Interviewer: The target is a bacterial DUF302 domain-containing protein: MIDVPSPFSVPDTMARLESILKEKGLTIFARVDHSGEAEKAGLQIRPTQLLIFGSPKGGTPLMVATPSVAIDLPLKALVWEDERGKVRISYNAPEYLQQRHSFPFDFLKNIAGAGTLIQKAVE

The starting nanobody is: EVQVVESGGGLVQPGGSLRLSCAASGFSLSDPSSLVAWYRQAPGNQHERVAIIIGGSGGSYRDSVKGRFTISRDNAKNTGYLQMNSLKSEDTAVYYCATGEWNYKDDGDDEDYWGQGTQVTVSS

Structure prediction before any mutation:
């Protein structure tokens, strides 16, 4: 798992990441507001939100080659605040996904650049 | 105009080491979307990618070279590198450096710029 520090709040980091992903033509499949859902249940956790995103062009070849990878696609970015108030973006390393599913190395490139977009969100 | 020039190939005995260089001009490796990939082609075989690095990420490797090859880049010199250790006869090939911009949206090839290749021969 890769962590990228963010100088912005969790909501602002989410908004910036979503904007960059949409600008690059990626699909936002879902937003999960873990801390908001916890509050609805009468529980409290620090701000924690998940963004699920990707592209069929990038992901479908991996799933055709190695169907089990679909459990980890679309890609996900977790935006969360730690106990010290520091905000981070966390996501699965492409190498971790490749090792977990043993999909051919030639397809790693299809998902390996997501970190560049995540980095732009915090600049 | 973009140019990519490989260097550092040669003849080496099994177990030896070589360091390949990939000097780019007209294209900036400082761009966080930039990539450097190393491919190899042995006679009678298709090209295979053996290592890739995108932006400031760590390198990724084909299983046959993992633990022996290290891809890196020096953005100040606009140069990528492939350190090859513990070389085996099966590593004998022409090695090509490829570079370009990673683009999740584009159907096209991300490796837009290729060098002419440098020969690596691992032989007793």
């Amino acid at each position: 798992m890769i962590d990228v520090p963010s100088p912005f709040s969790v909501p602002d980091t989410m908004a910036r990441l979503e904007s960059i992903l949409k600008e690059k033509g990626l699909t936002i499949f879902a937003r999960v507001d873990h801390s908001g859902e916890a509050e609805k249940a009468g529980l409290q956790i620090r701000p924690t939100q998940l963004l699920i995103f990707g592209s069929p062009k990038g992901g479908t070849p991996l799933m055709v080659a190695t169907p089990s990878v679909a459990i980890d696609l679309p890609l996900k970015a977790l935006v969360w605040e730690d106990e010290r108030g520091k905000v981070r973006i966390s996501y699965n390393a492409p190498e971790y996904l490749q090792q977990r599913h043993s999909f051919p190395f030639d397809f790693l490139k299809n998902i390996a650049g997501a970190g560049t977009l995540i980095q732009k969100a915090v600049e | 105009e973009v140019q990519v020039v490989e260097s550092g190939g040669g003849l080496v005995q099994p177990g030896g080491s070589l360091r390949l260089s990939c000097a780019a001009s007209g294209f900036s490796l400082s761009d966080p979307s930039s990539l450097v990939a190393w491919y190899r082609q042995a006679p009678g075989n298709q090209h295979e990618r053996v290592a890739i690095i995108i932006g400031g990420s760590g390198g990724s490797y084909r299983d046959s070279v993992k633990g022996r090859f290290t891809i890196s880049r020096d953005n100040a010199k606009n140069t990528g590198y492939l350190q090859m250790n513990s070389l085996k006869s099966e590593d004998t090939a022409v090695y090509y450096c490829a570079t370009g911009e990673w683009n999740y949206k584009d159907d096209g090839d991300d490796e837009d710029y290729w060098g002419q290749g440098t020969q690596v021969t691992v032989s007793s």

Designer: Every structure here, and every gain, loss or tie, is computed rather than measured.

Interviewer: What does S33H, in the binder's CDR1, do?

Designer: Predicted binding is sharply reduced. Ser33 only grazes the target's Thr116, and with histidine there is no reliable binding pose. The ring may not fit, though that is only an inference. Serine stays.

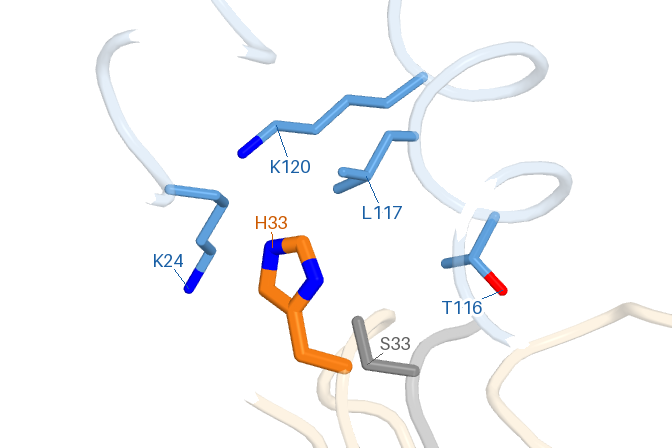
The binder's S33H swap, with the old side chain gray, the new one orange, and target residues Lys24, Thr116, Leu117 and Lys120 blue. In every panel, a dashed line is a polar contact in that particular model; the discussion ignores those that don't recur across predictions.

Interviewer: How about Y104N, in CDR3?

Designer: It is predicted to be neutral. Tyr104 lies against the target's Leu26, Gly54, Ser55, Gly58 and Asn110, while asparagine meets only Ser55. The ring's broad contact apparently brings little net benefit. The parent sequence, meaning the best so far, remains the starting one.

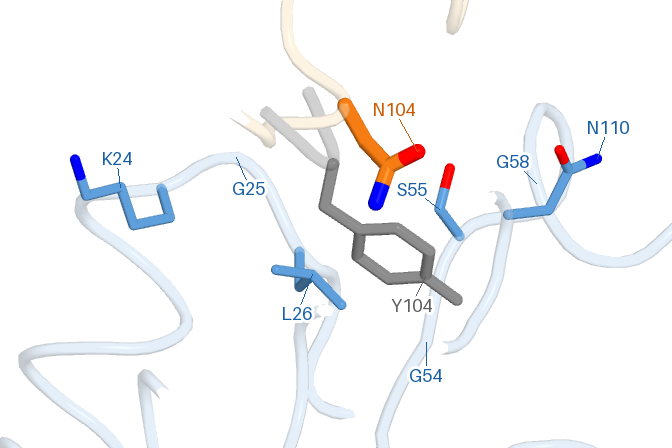
Y104N, with target residues including Leu26, Gly54, Ser55, Gly58 and Asn110.

Interviewer: And W102S, in the same loop?

Designer: The modelled interaction gets much weaker. Trp102 hydrogen-bonds to the backbone of the target's Lys109 and covers its helical residues Gly113, Ala114 and Leu117. The serine variant cannot be placed with confidence. Glycine and alanine leave room for a large, flat ring, which serine probably cannot replace. Tryptophan stays.

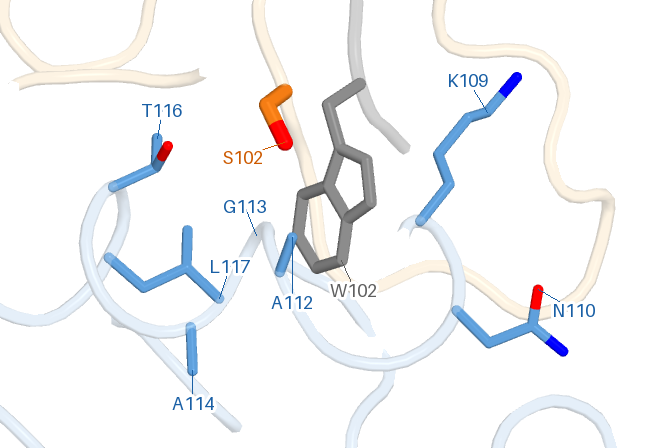
W102S, with target residues including Lys109, Gly113, Ala114 and Leu117.

Interviewer: What happens with G59Y, in CDR2?

Designer: It scores far below the parent sequence and is dropped. Gly59 makes only glancing contact with the target's Glu95, and the variant has no dependable pose. That slight contact doesn't explain the loss, but the loop may need glycine's small size or backbone freedom.

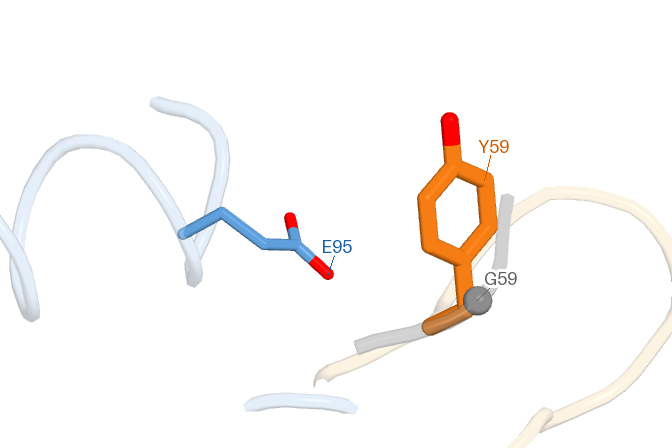
G59Y laid onto the parent sequence's pose, with the target's Glu95.

Interviewer: What about Y104P, in CDR3?

Designer: Predicted binding is improved. Proline gives up much of tyrosine's footprint, but rests against the target's Lys24 and Leu26, and its backbone hydrogen-bonds to the target's Ser55. Elsewhere, the binder's Ser33 and Trp102 backbone gain hydrogen bonds to target Lys24, as does the binder's Gly108 backbone to target Lys109. Proline restricts the backbone, so it may hold CDR3 in a shape that suits this surface. This variant becomes the parent sequence.

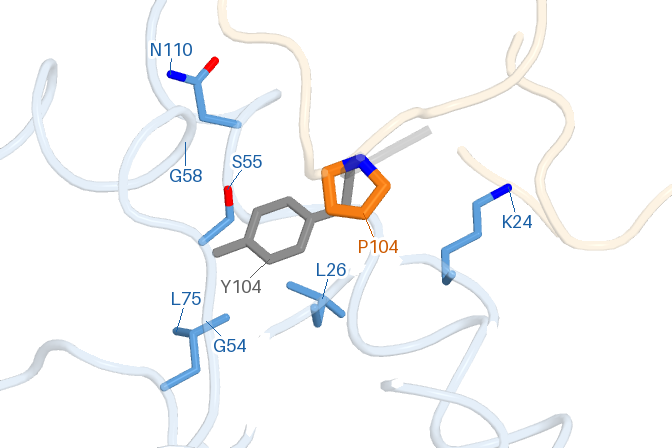
Y104P, with target residues including Lys24, Leu26 and Ser55.

Interviewer: How does W102H fare in that CDR3?

Designer: The modelled interface deteriorates badly. Tryptophan lies over the target's Gly113 and Leu117 and hydrogen-bonds to its Lys24 and Lys109 backbone. Histidine instead leans on Lys109 and bonds to the Gly113 backbone. The binder's Ser33 and Glu101 also lose target Lys24, and its Ile54 loses target Gly113. New contacts from the binder's Pro104 and Lys105 don't compensate. A smaller, more polar ring seems inadequate, so tryptophan is retained.

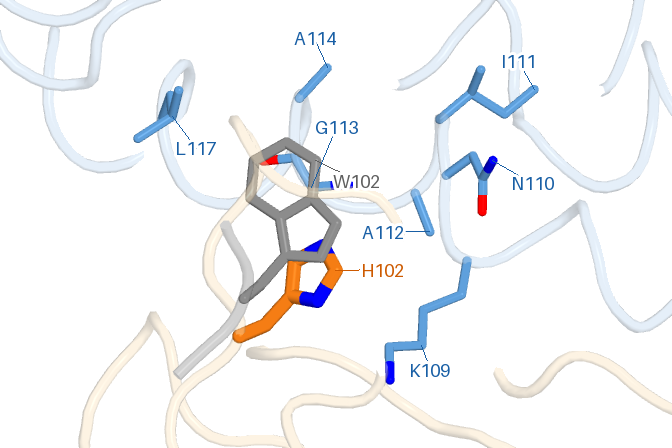
W102H, with target residues including Lys109, Gly113 and Leu117.

Interviewer: And E101S, next door?

Designer: Predicted binding is essentially unchanged. Glu101 forms a salt bridge with the target's Lys24, whereas serine has no lasting contact. The attraction may be roughly offset by the cost of taking those charges out of water. The swap isn't carried forward.

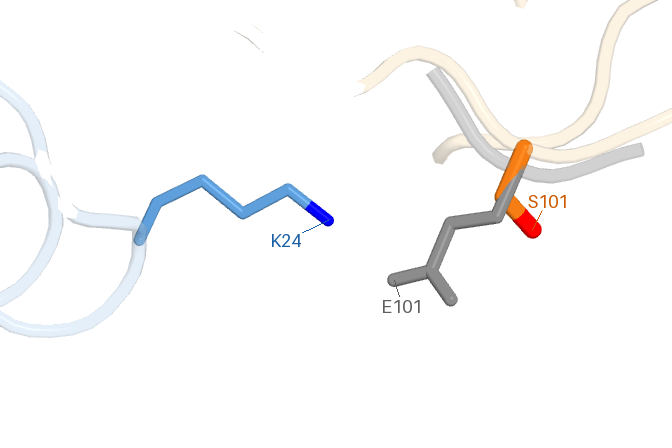
E101S, with the target's Lys24.

Interviewer: What does S57L do in CDR2?

Designer: The modelled interaction gets stronger. Ser57 has no consistent partner, but leucine reaches the target's Gly115 and Thr116, and the binder's Ser60 gains contact with target Phe105. The longer, nonpolar side chain plausibly buries helix surface that serine leaves open. Leu57 joins Pro104 in the parent sequence.

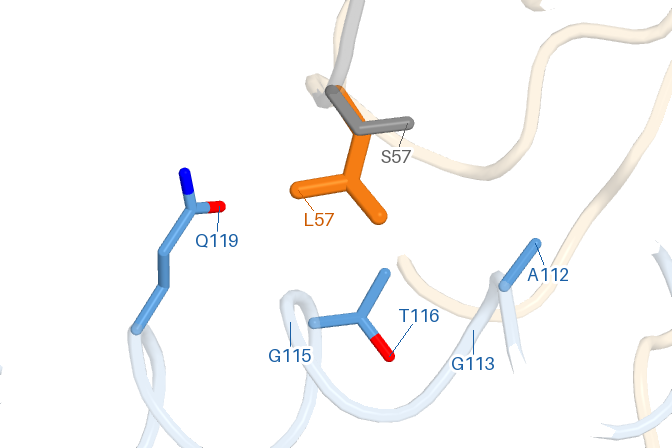
S57L, with target residues including Gly115, Thr116 and Gln119.

Interviewer: What is the effect of E111Y, in CDR3?

Designer: It scores about level with the parent sequence. Glu111 both lies against the target's Lys109 and pairs with its charge, and tyrosine keeps the contact without the salt bridge. The binder's Asp110 backbone gains a hydrogen bond to that lysine, and its Arg49 no longer holds a like charge nearby. Meanwhile, the binder's Ser60 and Trp102 lose target Phe105 and Leu117, respectively. These changes may cancel out. Glutamate stays.

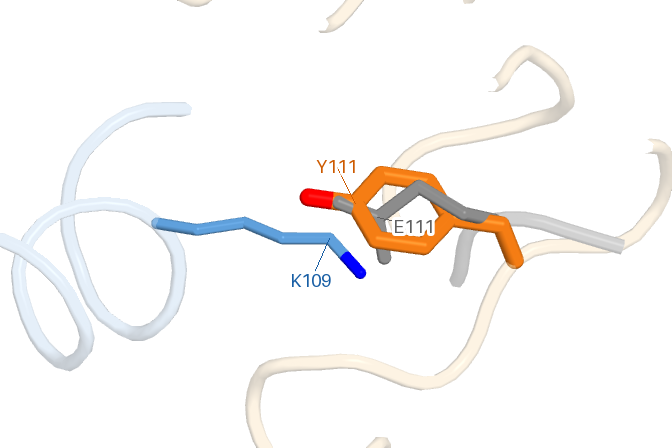
E111Y, with the target's Lys109.

Interviewer: And Y61I, in CDR2?

Designer: It is predicted to be deleterious and is left out. Both side chains merely brush the target's Phe105, and the binder's Ile54 even gains contact with target Thr116. The contacts don't explain this result.

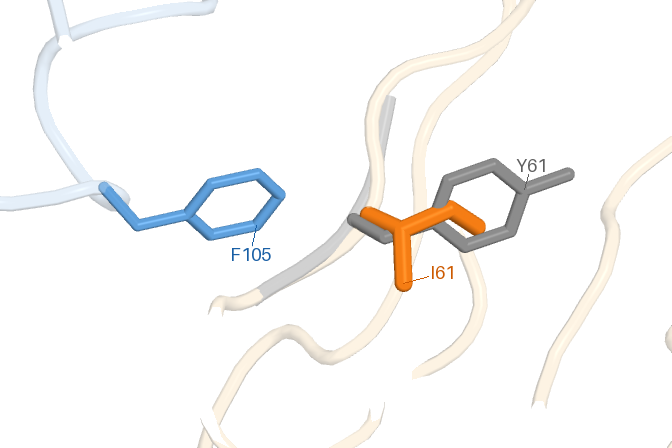
Y61I, with the target's Phe105.

Interviewer: How about W102N, in CDR3?

Designer: Predicted binding is reduced. Asparagine only skims the target's Lys109 and Gly113, losing tryptophan's hydrogen bond and its coverage of the helix. The binder's Pro104 also trades target Lys24 and Ser55 for Leu117, while the binder's Lys105 backbone picks up that serine. A side chain that can hydrogen-bond appears insufficient without the large ring. The parent sequence keeps Trp102.

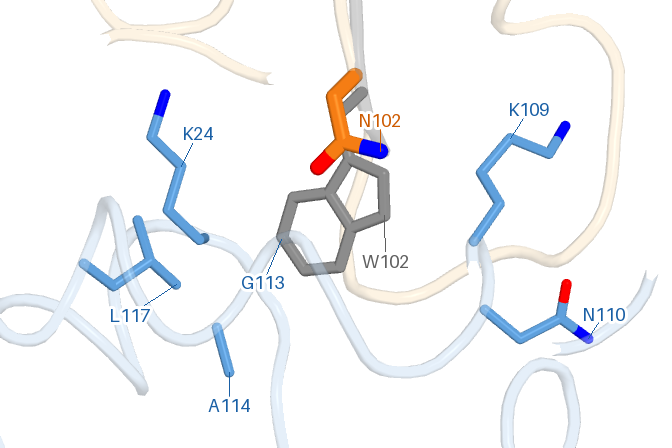
W102N, with target residues including Lys109, Gly113, Ala114 and Leu117.

Interviewer: What comes of G59H, in CDR2?

Designer: The modelled interaction gets far weaker. Glycine's faint contact with the target's Glu95 gives way to a complex with no trustworthy arrangement. Histidine and tyrosine both add bulk and restrict the backbone, and either effect could be responsible. Glycine stays.

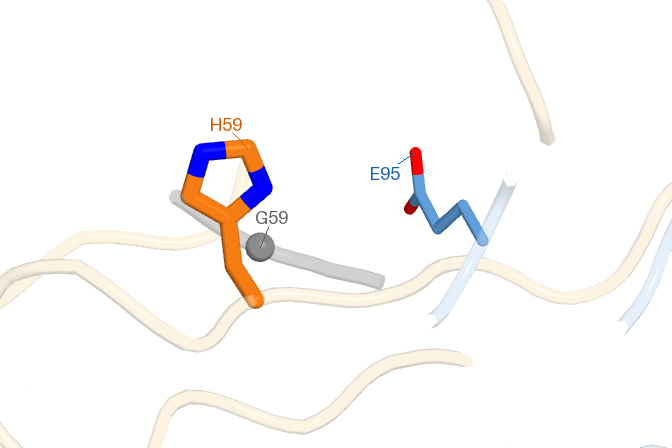
G59H, with the target's Glu95.

Interviewer: And I54V, also in CDR2?

Designer: This swap is predicted to be neutral. Valine, like isoleucine, sits against the target's Ala112 and Gly113, with a mix of contacts gained and lost elsewhere. Either branched, nonpolar side chain seems to suit this patch. The parent sequence keeps isoleucine.

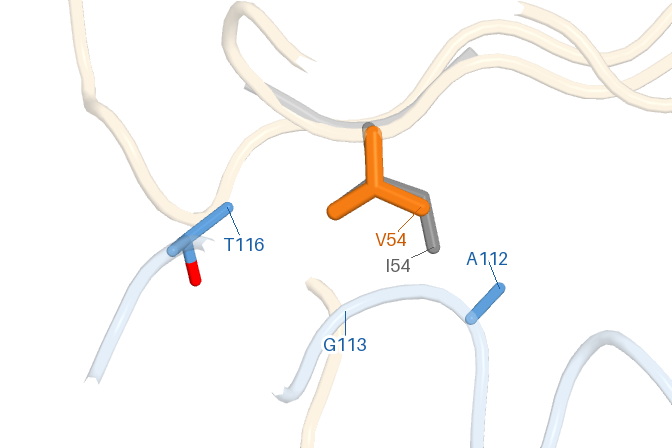
I54V, with the target's Ala112, Gly113 and Thr116.

Interviewer: What happens with K105N, in CDR3?

Designer: The modelled interface improves. Lys105 simply rests on the target's Gly25, whereas asparagine hydrogen-bonds to that glycine's backbone and to the target's Ser55. A short amide that both donates and accepts hydrogen bonds probably matches these loops better than a long, flexible, charged chain. Asn105 enters the parent sequence.

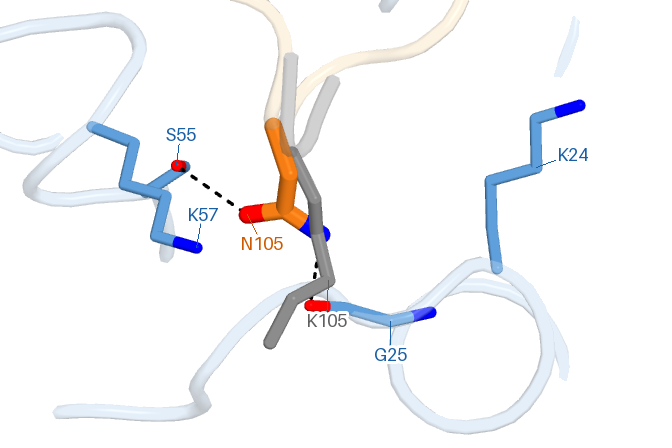
K105N, with the target's Lys24, Gly25, Ser55 and Lys57.

Interviewer: How does P104F do, beside it?

Designer: It scores below the parent sequence. Phenylalanine spreads across the target's Leu26, Phe53, Gly54, Ser55 and Leu75, but lacks proline's contact with target Lys24 and backbone hydrogen bond to target Ser55. The binder's Glu101 and Trp102 also lose their links to that lysine. As with tyrosine, loop shape seems to matter more than aromatic coverage. Proline stays.

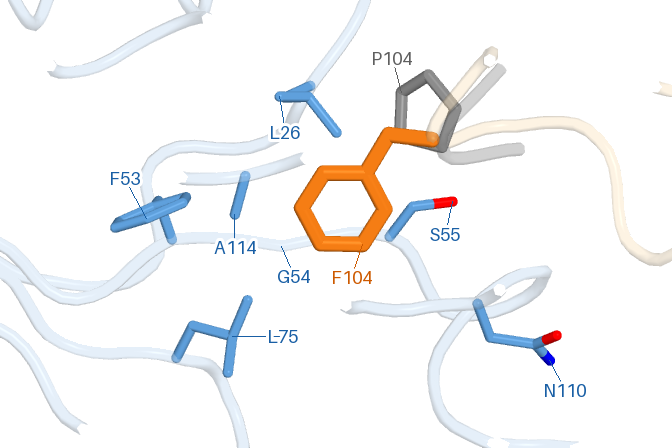
P104F, with target residues including Leu26, Phe53, Gly54, Ser55 and Leu75.

Interviewer: Which variant ranks highest overall?

Designer: The one carrying S57L, Y104P and K105N, which scores far above the start and has a confidently predicted interface: EVQVVESGGGLVQPGGSLRLSCAASGFSLSDPSSLVAWYRQAPGNQHERVAIIIGGLGGSYRDSVKGRFTISRDNAKNTGYLQMNSLKSEDTAVYYCATGEWNPNDDGDDEDYWGQGTQVTVSS

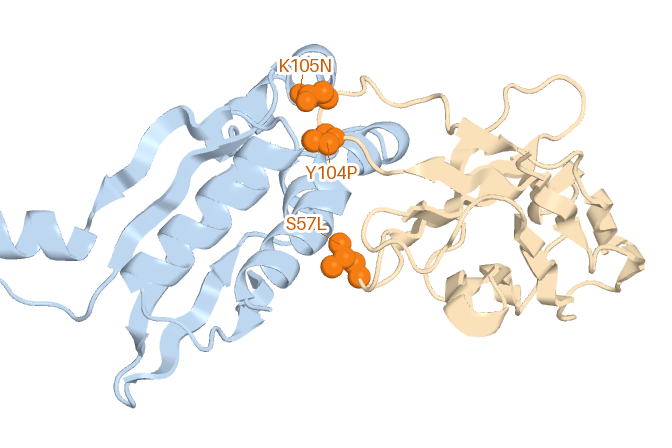
The whole final complex, with the target pale blue, the binder pale orange, and the side chains changed by S57L, Y104P and K105N as orange spheres.

Interviewer: So what does this target want from a binder?

Designer: The predictions favor nonpolar cover over the target's helical stretch from Ala112 to Leu117. On the binder, that means tryptophan at 102, leucine at 57, and isoleucine or valine at 54. Near the target's Lys24, Gly25, Leu26 and Ser55, they favor proline at binder position 104, probably for loop shape, and asparagine at 105 for hydrogen bonding.

The binder's Arg49 and Arg62 also engage target Phe105 and Asp106, its Ile52 meets target Lys109, and its Ser60 bonds to target Glu95, though no swap tests these positions. The salt bridges from binder positions 101 and 111 each appear replaceable.

On the binder, the predictions disfavor smaller polar residues at 102, bulky rings in place of Gly59, histidine at 33, isoleucine at 61, and trading Pro104 for an aromatic ring, even one that touches more of the target.